# Nanobody substitutions against an Asp23/Gls24 family protein

The target is an Asp23/Gls24 family envelope stress response protein from Allobaculum.

Target sequence: MSNQTSAMKVTDQYGSIVYNRSVFSAIARNVIDESKDVEVAESSKVFHADKLSWIEDGKLYISIPVRLGVNANVTDLCAALQNKIYESIEYMTDYKPESIEIQVVGFIF

Starting nanobody, numbered sequentially rather than by an antibody scheme: QVQLQESGGGLVQAGGSLRLSCAASGTINPLSPMGWYRQAPGKEREFVATINVFGRTRYADSVKGRFTISRDNAKNTVYLQMNSLKPEDTAVYYCAVLSVATREPKYWGQGTQVTVSS

All structures and outcomes here are computed predictions, not measurements.

## Candidate 1

Q: Should Asn29Thr + Asn52Tyr go into affinity maturation?

A: No; predicted binding falls sharply. Originally, CDR1's Asn29 hydrogen-bonds to target Asn30, while CDR2's Asn52 rests against target Tyr91 and Met92 and bonds to their backbone. The candidate has no reliable pose. Tyrosine may be too large for position 52, but either substitution could be responsible.

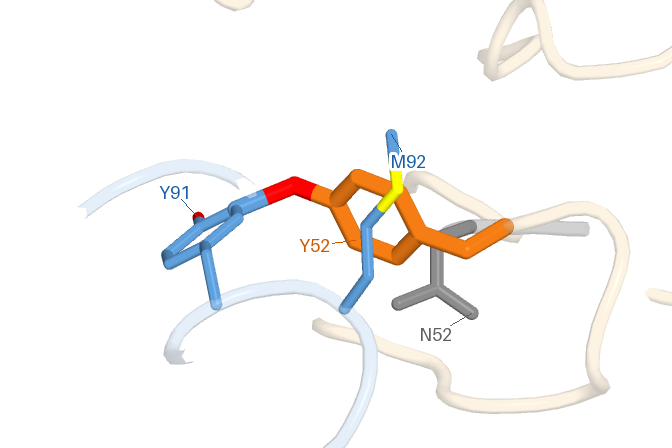
Asn52Tyr beside target Tyr91 and Met92, with the old side chain gray, the new one orange and target residues blue. Only one of the repeated predictions is pictured each time, with dashes for its possible hydrogen bonds; the discussion ignores those that don't recur across predictions.

## Candidate 2

Q: Is Asn52Val + Arg103Leu worth making?

A: Probably, yes; a large gain in binding is predicted. Val52 gives up the backbone hydrogen bonds but still touches target Tyr91 and Met92. In CDR3, Leu103 keeps arginine's packing against target Glu87, Ser88 and Tyr91, without its salt bridge to Glu87 or bond to Ser88. Nonpolar side chains may suit the surface around Tyr91 better. Both substitutions carry forward.

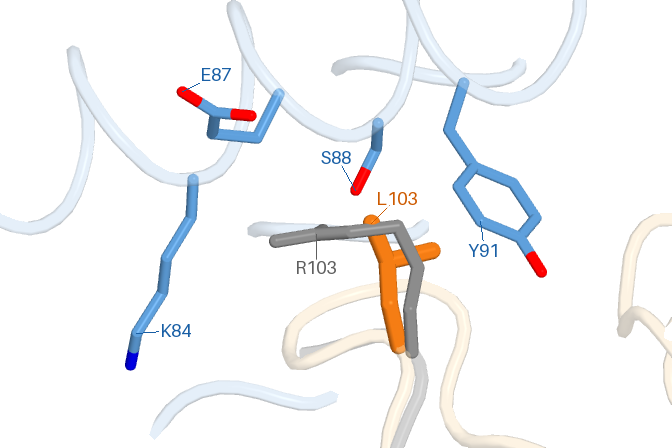
Arg103Leu beside target Glu87, Ser88 and Tyr91.

## Candidate 3

Q: Up, down or flat: predicted binding after Arg58Ser + Ser99Glu?

A: Far down. CDR2's Arg58 lies against target Tyr91 and bonds to its backbone, whereas serine hardly reaches it. In CDR3, Glu99 replaces a hydrogen bond to target Glu34 with a nearby negative charge, which probably repels it.

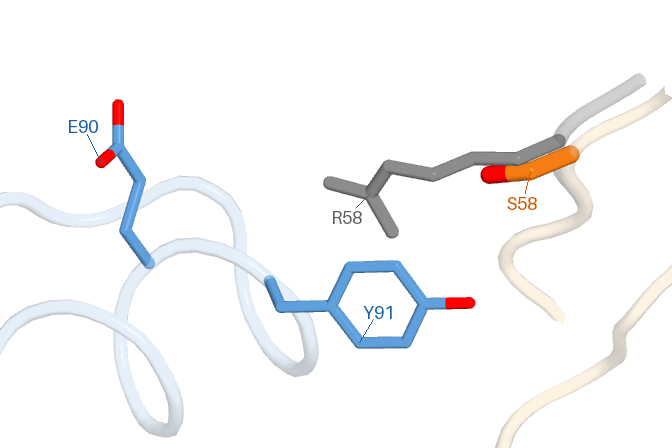
Arg58Ser beside target Glu90 and Tyr91.

## Candidate 4

Q: Would Arg58Tyr + Ala101Tyr be a gain or a loss for binding?

A: A predicted gain. Tyr58 preserves both the packing and the backbone bond at target Tyr91. In CDR3, Ala101 touches target Val31 and bonds through its backbone to Glu34. Tyr101 loses that bond but spreads across target Val31, Glu34, Ser35 and Lys84. This wider coverage plausibly helps, although Tyr58 may contribute too. Both join the best design so far.

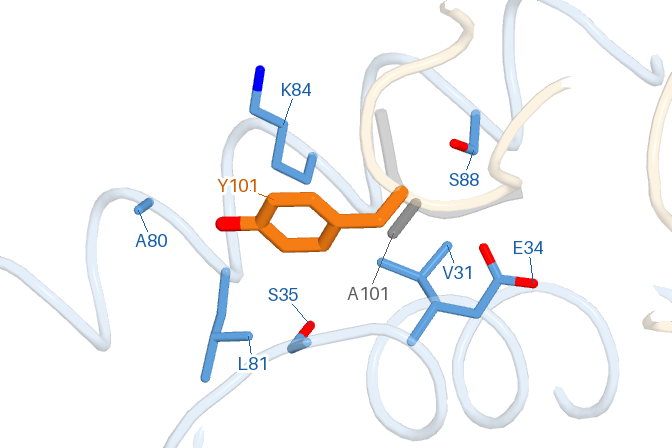
Ala101Tyr among target Val31, Glu34, Ser35 and Lys84.

## Candidate 5

Q: Should Ser99Tyr + Tyr101Asp go into affinity maturation?

A: No; it is expected to undermine binding badly. Tyr99 only grazes target Glu34, losing serine's hydrogen bond. Asp101 gains a salt bridge to target Lys84 and hydrogen bonds to Glu34 and Ser35, but puts negative charge near Glu34. Repulsion and the lost ring may outweigh the new bonds.

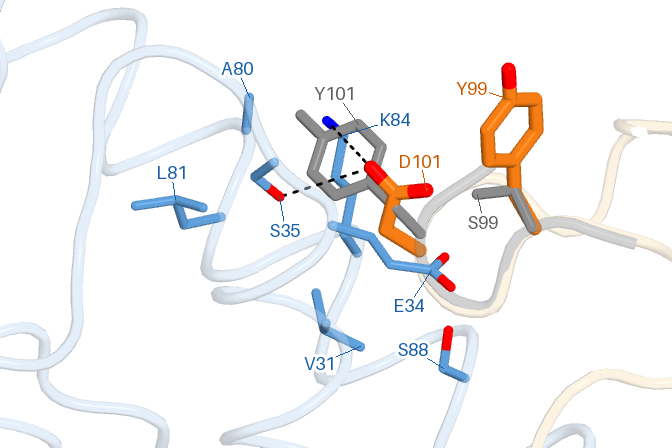
Ser99Tyr + Tyr101Asp near target Glu34, Ser35 and Lys84.

## Candidate 6

Q: Is Val52Lys + Leu103Tyr worth making?

A: Probably not; binding is predicted to drop steeply. Val52 and Leu103 both sit against target Tyr91, and no dependable pose emerges without them. A long, charged lysine beside target Met92 may fit poorly, as may a ring at binder position 103.

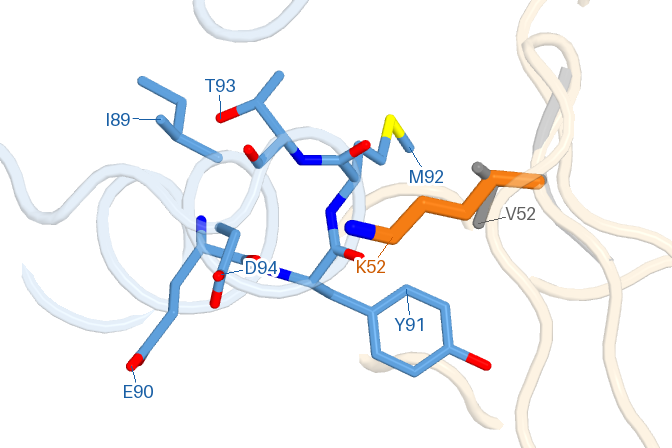
Val52Lys, overlaid on the earlier design's pose, near target Tyr91 and Met92.

## Candidate 7

Q: Up, down or flat: predicted binding after Ser32Gln + Ser99Ala + Tyr101Phe + Leu103Ala?

A: Far down, with the pose uncertain. CDR1's Ser32 only brushes target Glu34. The CDR3 substitutions remove the hydroxyl that bonds to Glu34, the hydroxyl of binder Tyr101, and most of the side chain touching target Glu87 and Tyr91. Their effects cannot be separated.

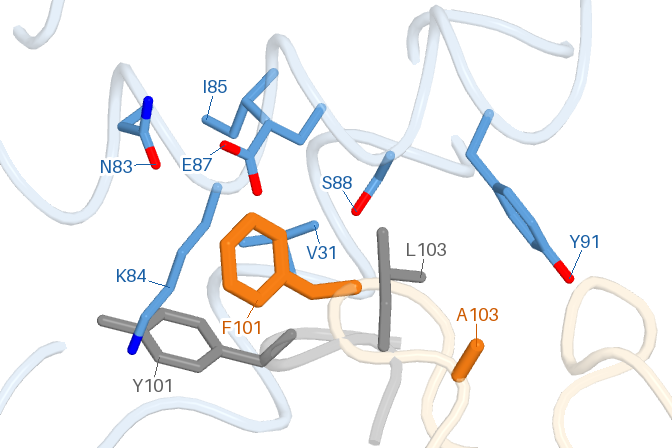
Tyr101Phe + Leu103Ala near target Val31, Lys84, Glu87 and Tyr91.

## Candidate 8

Q: Would Leu31Phe + Ser32Arg be a gain or a loss for binding?

A: A large predicted loss. CDR1's Leu31 nestles against target Ala26, Ile27 and Asn30. Arg32 could in principle pair with target Glu34, but the candidate finds no convincing pose. The two larger neighbours may crowd the target's helix.

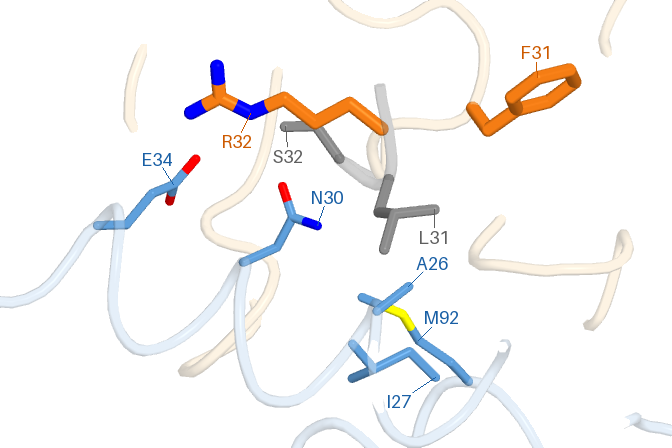
Leu31Phe + Ser32Arg, overlaid on the earlier design's pose, near target Ala26, Ile27, Asn30 and Glu34.

## Candidate 9

Q: Should Tyr58Ala + Leu103Tyr go into affinity maturation?

A: No; modelled binding is much weaker, and the pose is unreliable. Alanine cannot supply Tyr58's hydrogen bond to the backbone of target Tyr91, and tyrosine again replaces the leucine touching target Glu87 and Tyr91. Suspicion of Tyr103 grows, though it is never tested alone.

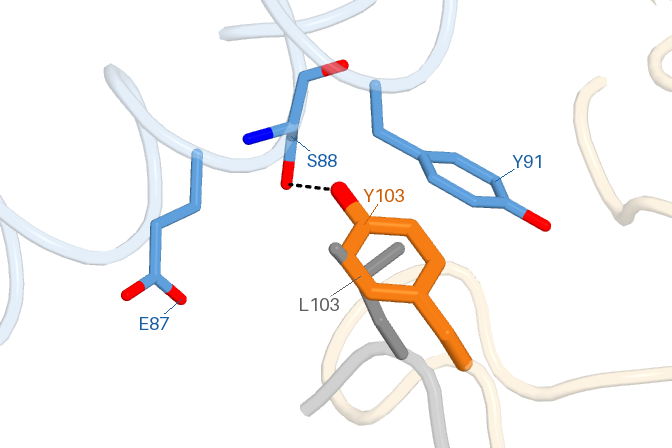
Leu103Tyr beside target Glu87, Ser88 and Tyr91.

## Candidate 10

Q: Is Leu31Phe + Tyr58Arg + Ser99Asn + Tyr101Ala worth making?

A: Probably not; a large fall in binding is predicted. Phe31 keeps leucine's contacts and adds target Met92, Arg58 still holds target Tyr91, and Asn99 still bonds to target Glu34. Ala101, however, retains only target Val31, releasing Glu34, Ser35 and Lys84. That is the most visible loss, though not a proven cause.

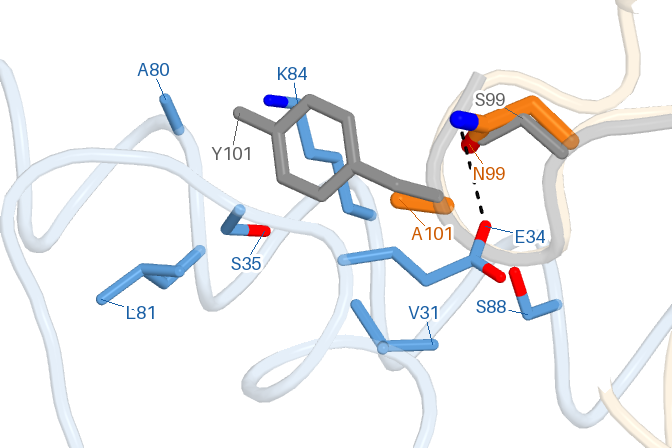
Ser99Asn + Tyr101Ala near target Val31, Glu34, Ser35 and Lys84.

## Candidate 11

Q: Up, down or flat: predicted binding after Thr50Tyr + Tyr58Trp?

A: Far down. CDR2's Thr50 hydrogen-bonds to target Tyr91, and binder Tyr58 bonds to its backbone. Enlarging both leaves no trustworthy pose, perhaps because there is too little room around that target residue.

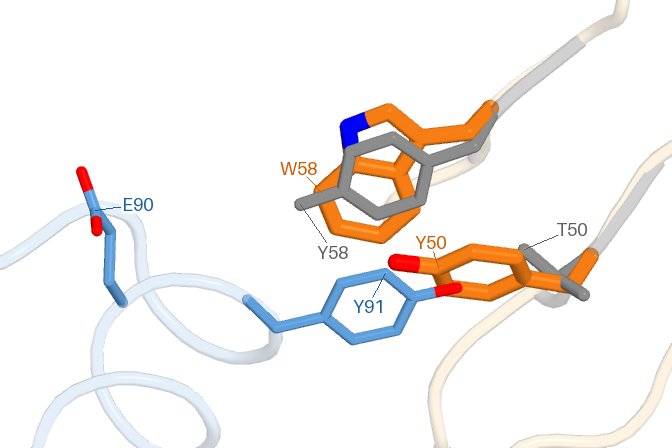
Thr50Tyr + Tyr58Trp, overlaid on the earlier design's pose, beside target Glu90 and Tyr91.

## Candidate 12

Q: Would Val100Ile + Leu103Val be a gain or a loss for binding?

A: A large predicted loss. In CDR3, Ile100 keeps valine's packing on target Asn30, Val31, Glu34 and Met92 and its backbone bonds, and adds Ile27. The shorter Val103 keeps target Tyr91 but misses Glu87, and binder Pro33 loses target Met92. Leucine's reach may matter, but these modest shifts do not fully explain the drop.

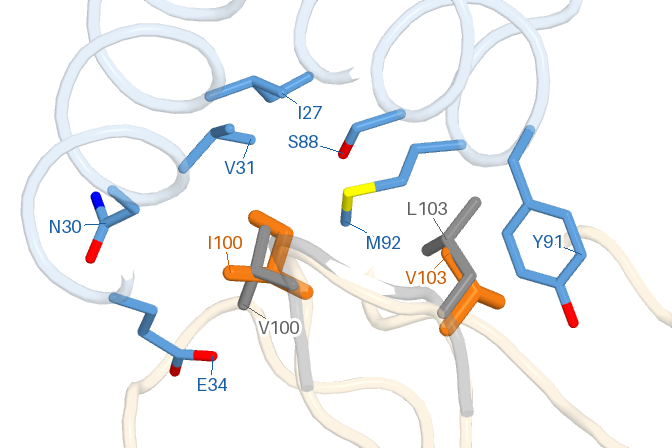
Val100Ile + Leu103Val near target Ile27, Glu34, Glu87 and Tyr91.

## Candidate 13

Q: Should Pro30Glu + Pro33Ile + Val100Leu + Thr102Ser go into affinity maturation?

A: Yes; it is predicted to boost binding. In CDR1, Ile33 touches target Tyr91 and Met92 as proline does, while Glu30 loses a faint contact with target Asn30. Leu100 keeps its backbone bonds to target Glu34 and Ser88 and packs against Asn30 and Met92, but no longer against Val31 or Glu34. Binder position 102 makes no lasting contact either way. The contacts do not explain the gain, though the aliphatic side chains may fit more snugly. All four carry forward.

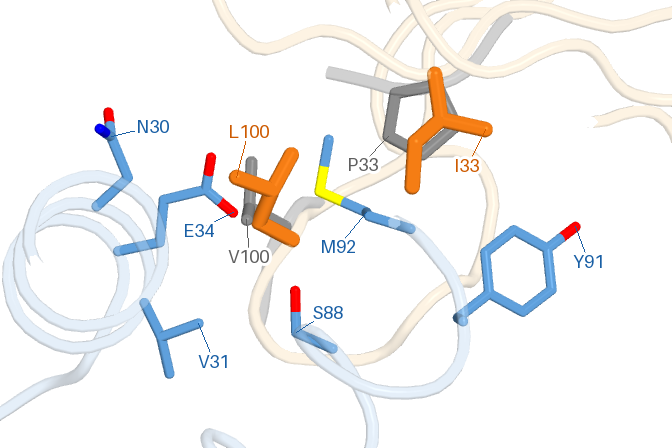
Pro33Ile + Val100Leu near target Asn30, Glu34, Tyr91 and Met92.

## Candidate 14

Q: Is Tyr101Asn + Lys106Ser worth making?

A: Probably not; binding is predicted to fall. Asn101 makes hydrogen bonds with target Glu34, Ser35 and Lys84, but gives up the ring's packing on the last two. In CDR3, Ser106 loses lysine's marginal contact with target Glu34. Coverage may count for more than polar bonds here, though the lost positive charge could also matter.

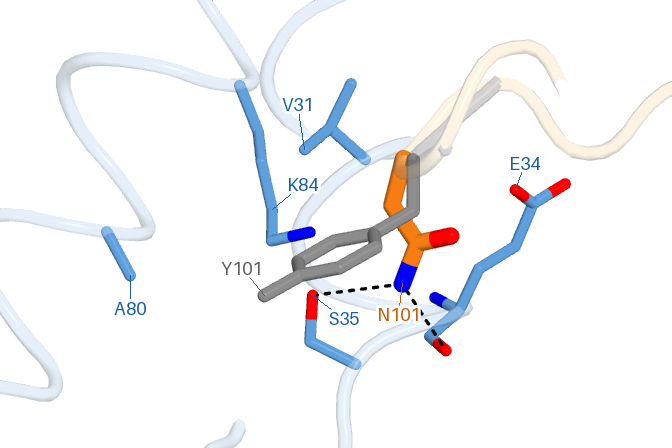
Tyr101Asn among target Val31, Glu34, Ser35 and Lys84.

## Candidate 15

Q: Up, down or flat: predicted binding after Thr50Asn + Tyr58Asp + Leu98Val + Tyr101Ile?

A: Far down, without a credible pose. Thr50 and Tyr58, both bonded to target Tyr91, are replaced, as is CDR3's Leu98, which skims it. Isoleucine also removes the ring covering target Val31, Ser35 and Lys84. Disturbing both patches may be too much.

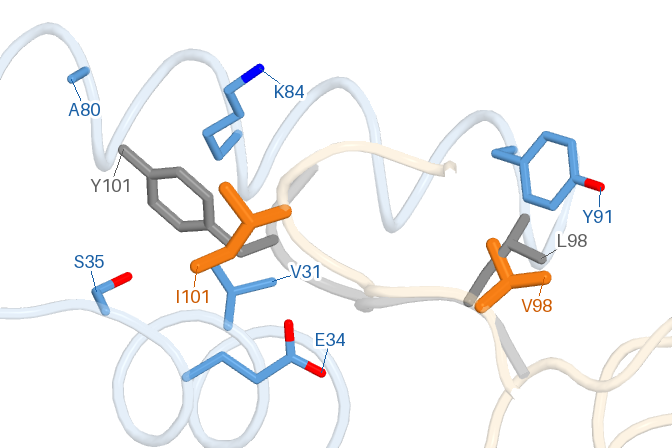
Leu98Val + Tyr101Ile near target Val31, Ser35, Lys84 and Tyr91.

## Candidate 16

Q: Would Thr50Phe + Lys106Asn be a gain or a loss for binding?

A: A large predicted loss, with no settled pose. Phenylalanine is bulky and cannot reproduce threonine's hydrogen bond to target Tyr91. Since Lys106 scarcely meets target Glu34, Thr50Phe is the likelier cause.

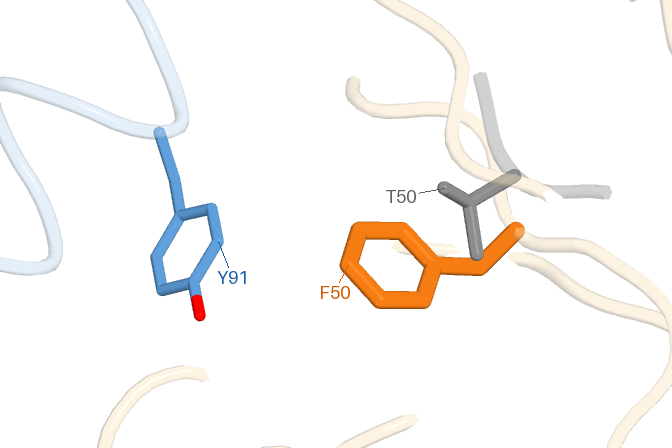
Thr50Phe beside target Tyr91.

## What this target wants

Candidate 13 is the best overall, combining its substitutions with those of candidates 2 and 4. Its modelled interface is confident, and its predicted binding is far better than the starting nanobody's.

Final sequence: QVQLQESGGGLVQAGGSLRLSCAASGTINELSIMGWYRQAPGKEREFVATIVVFGRTYYADSVKGRFTISRDNAKNTVYLQMNSLKPEDTAVYYCAVLSLYSLEPKYWGQGTQVTVSS

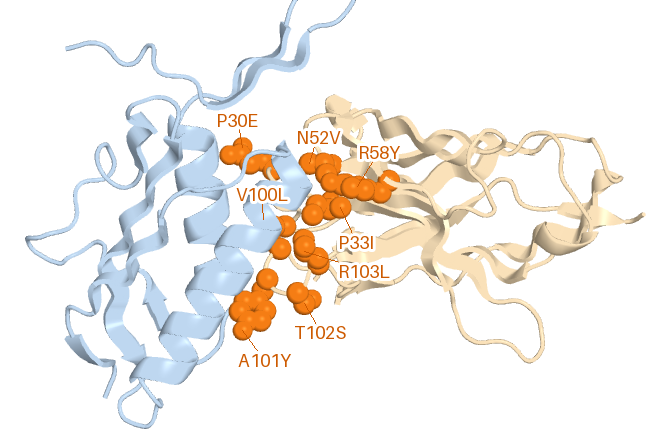
The final complex, with the target pale blue, the binder pale orange and side chains that differ from the start as orange spheres.

Around the target's helical Tyr91 and Met92, the predictions favor aliphatic binder residues: Ile33, Val52, Leu100 and Leu103. Binder Thr50 and Tyr58 add hydrogen bonds to Tyr91. Along the target helix carrying Glu34, they favor Leu31 against Ala26 and Ile27, a small Ser99 bonded to Glu34, and a broad Tyr101 spanning Val31, Ser35 and Lys84.

Three binder residues are never varied, so their importance is untested. Phe54 covers target Tyr19, Val23, Met92 and Thr93, Arg56 forms a salt bridge with target Asp94, and Ser99's neighbour in the loop, position 100, keeps the same backbone whatever its side chain, which leaves its bonds to target Glu34 and Ser88 in place in the final design.

Because substitutions always come in groups, the cautions are inferences. The predictions disfavor replacing binder Thr50, large side chains at 52, short ones at 58, anything shorter than leucine or aromatic at 103, losing Tyr101, and acidic residues at 99 or 101 near target Glu34.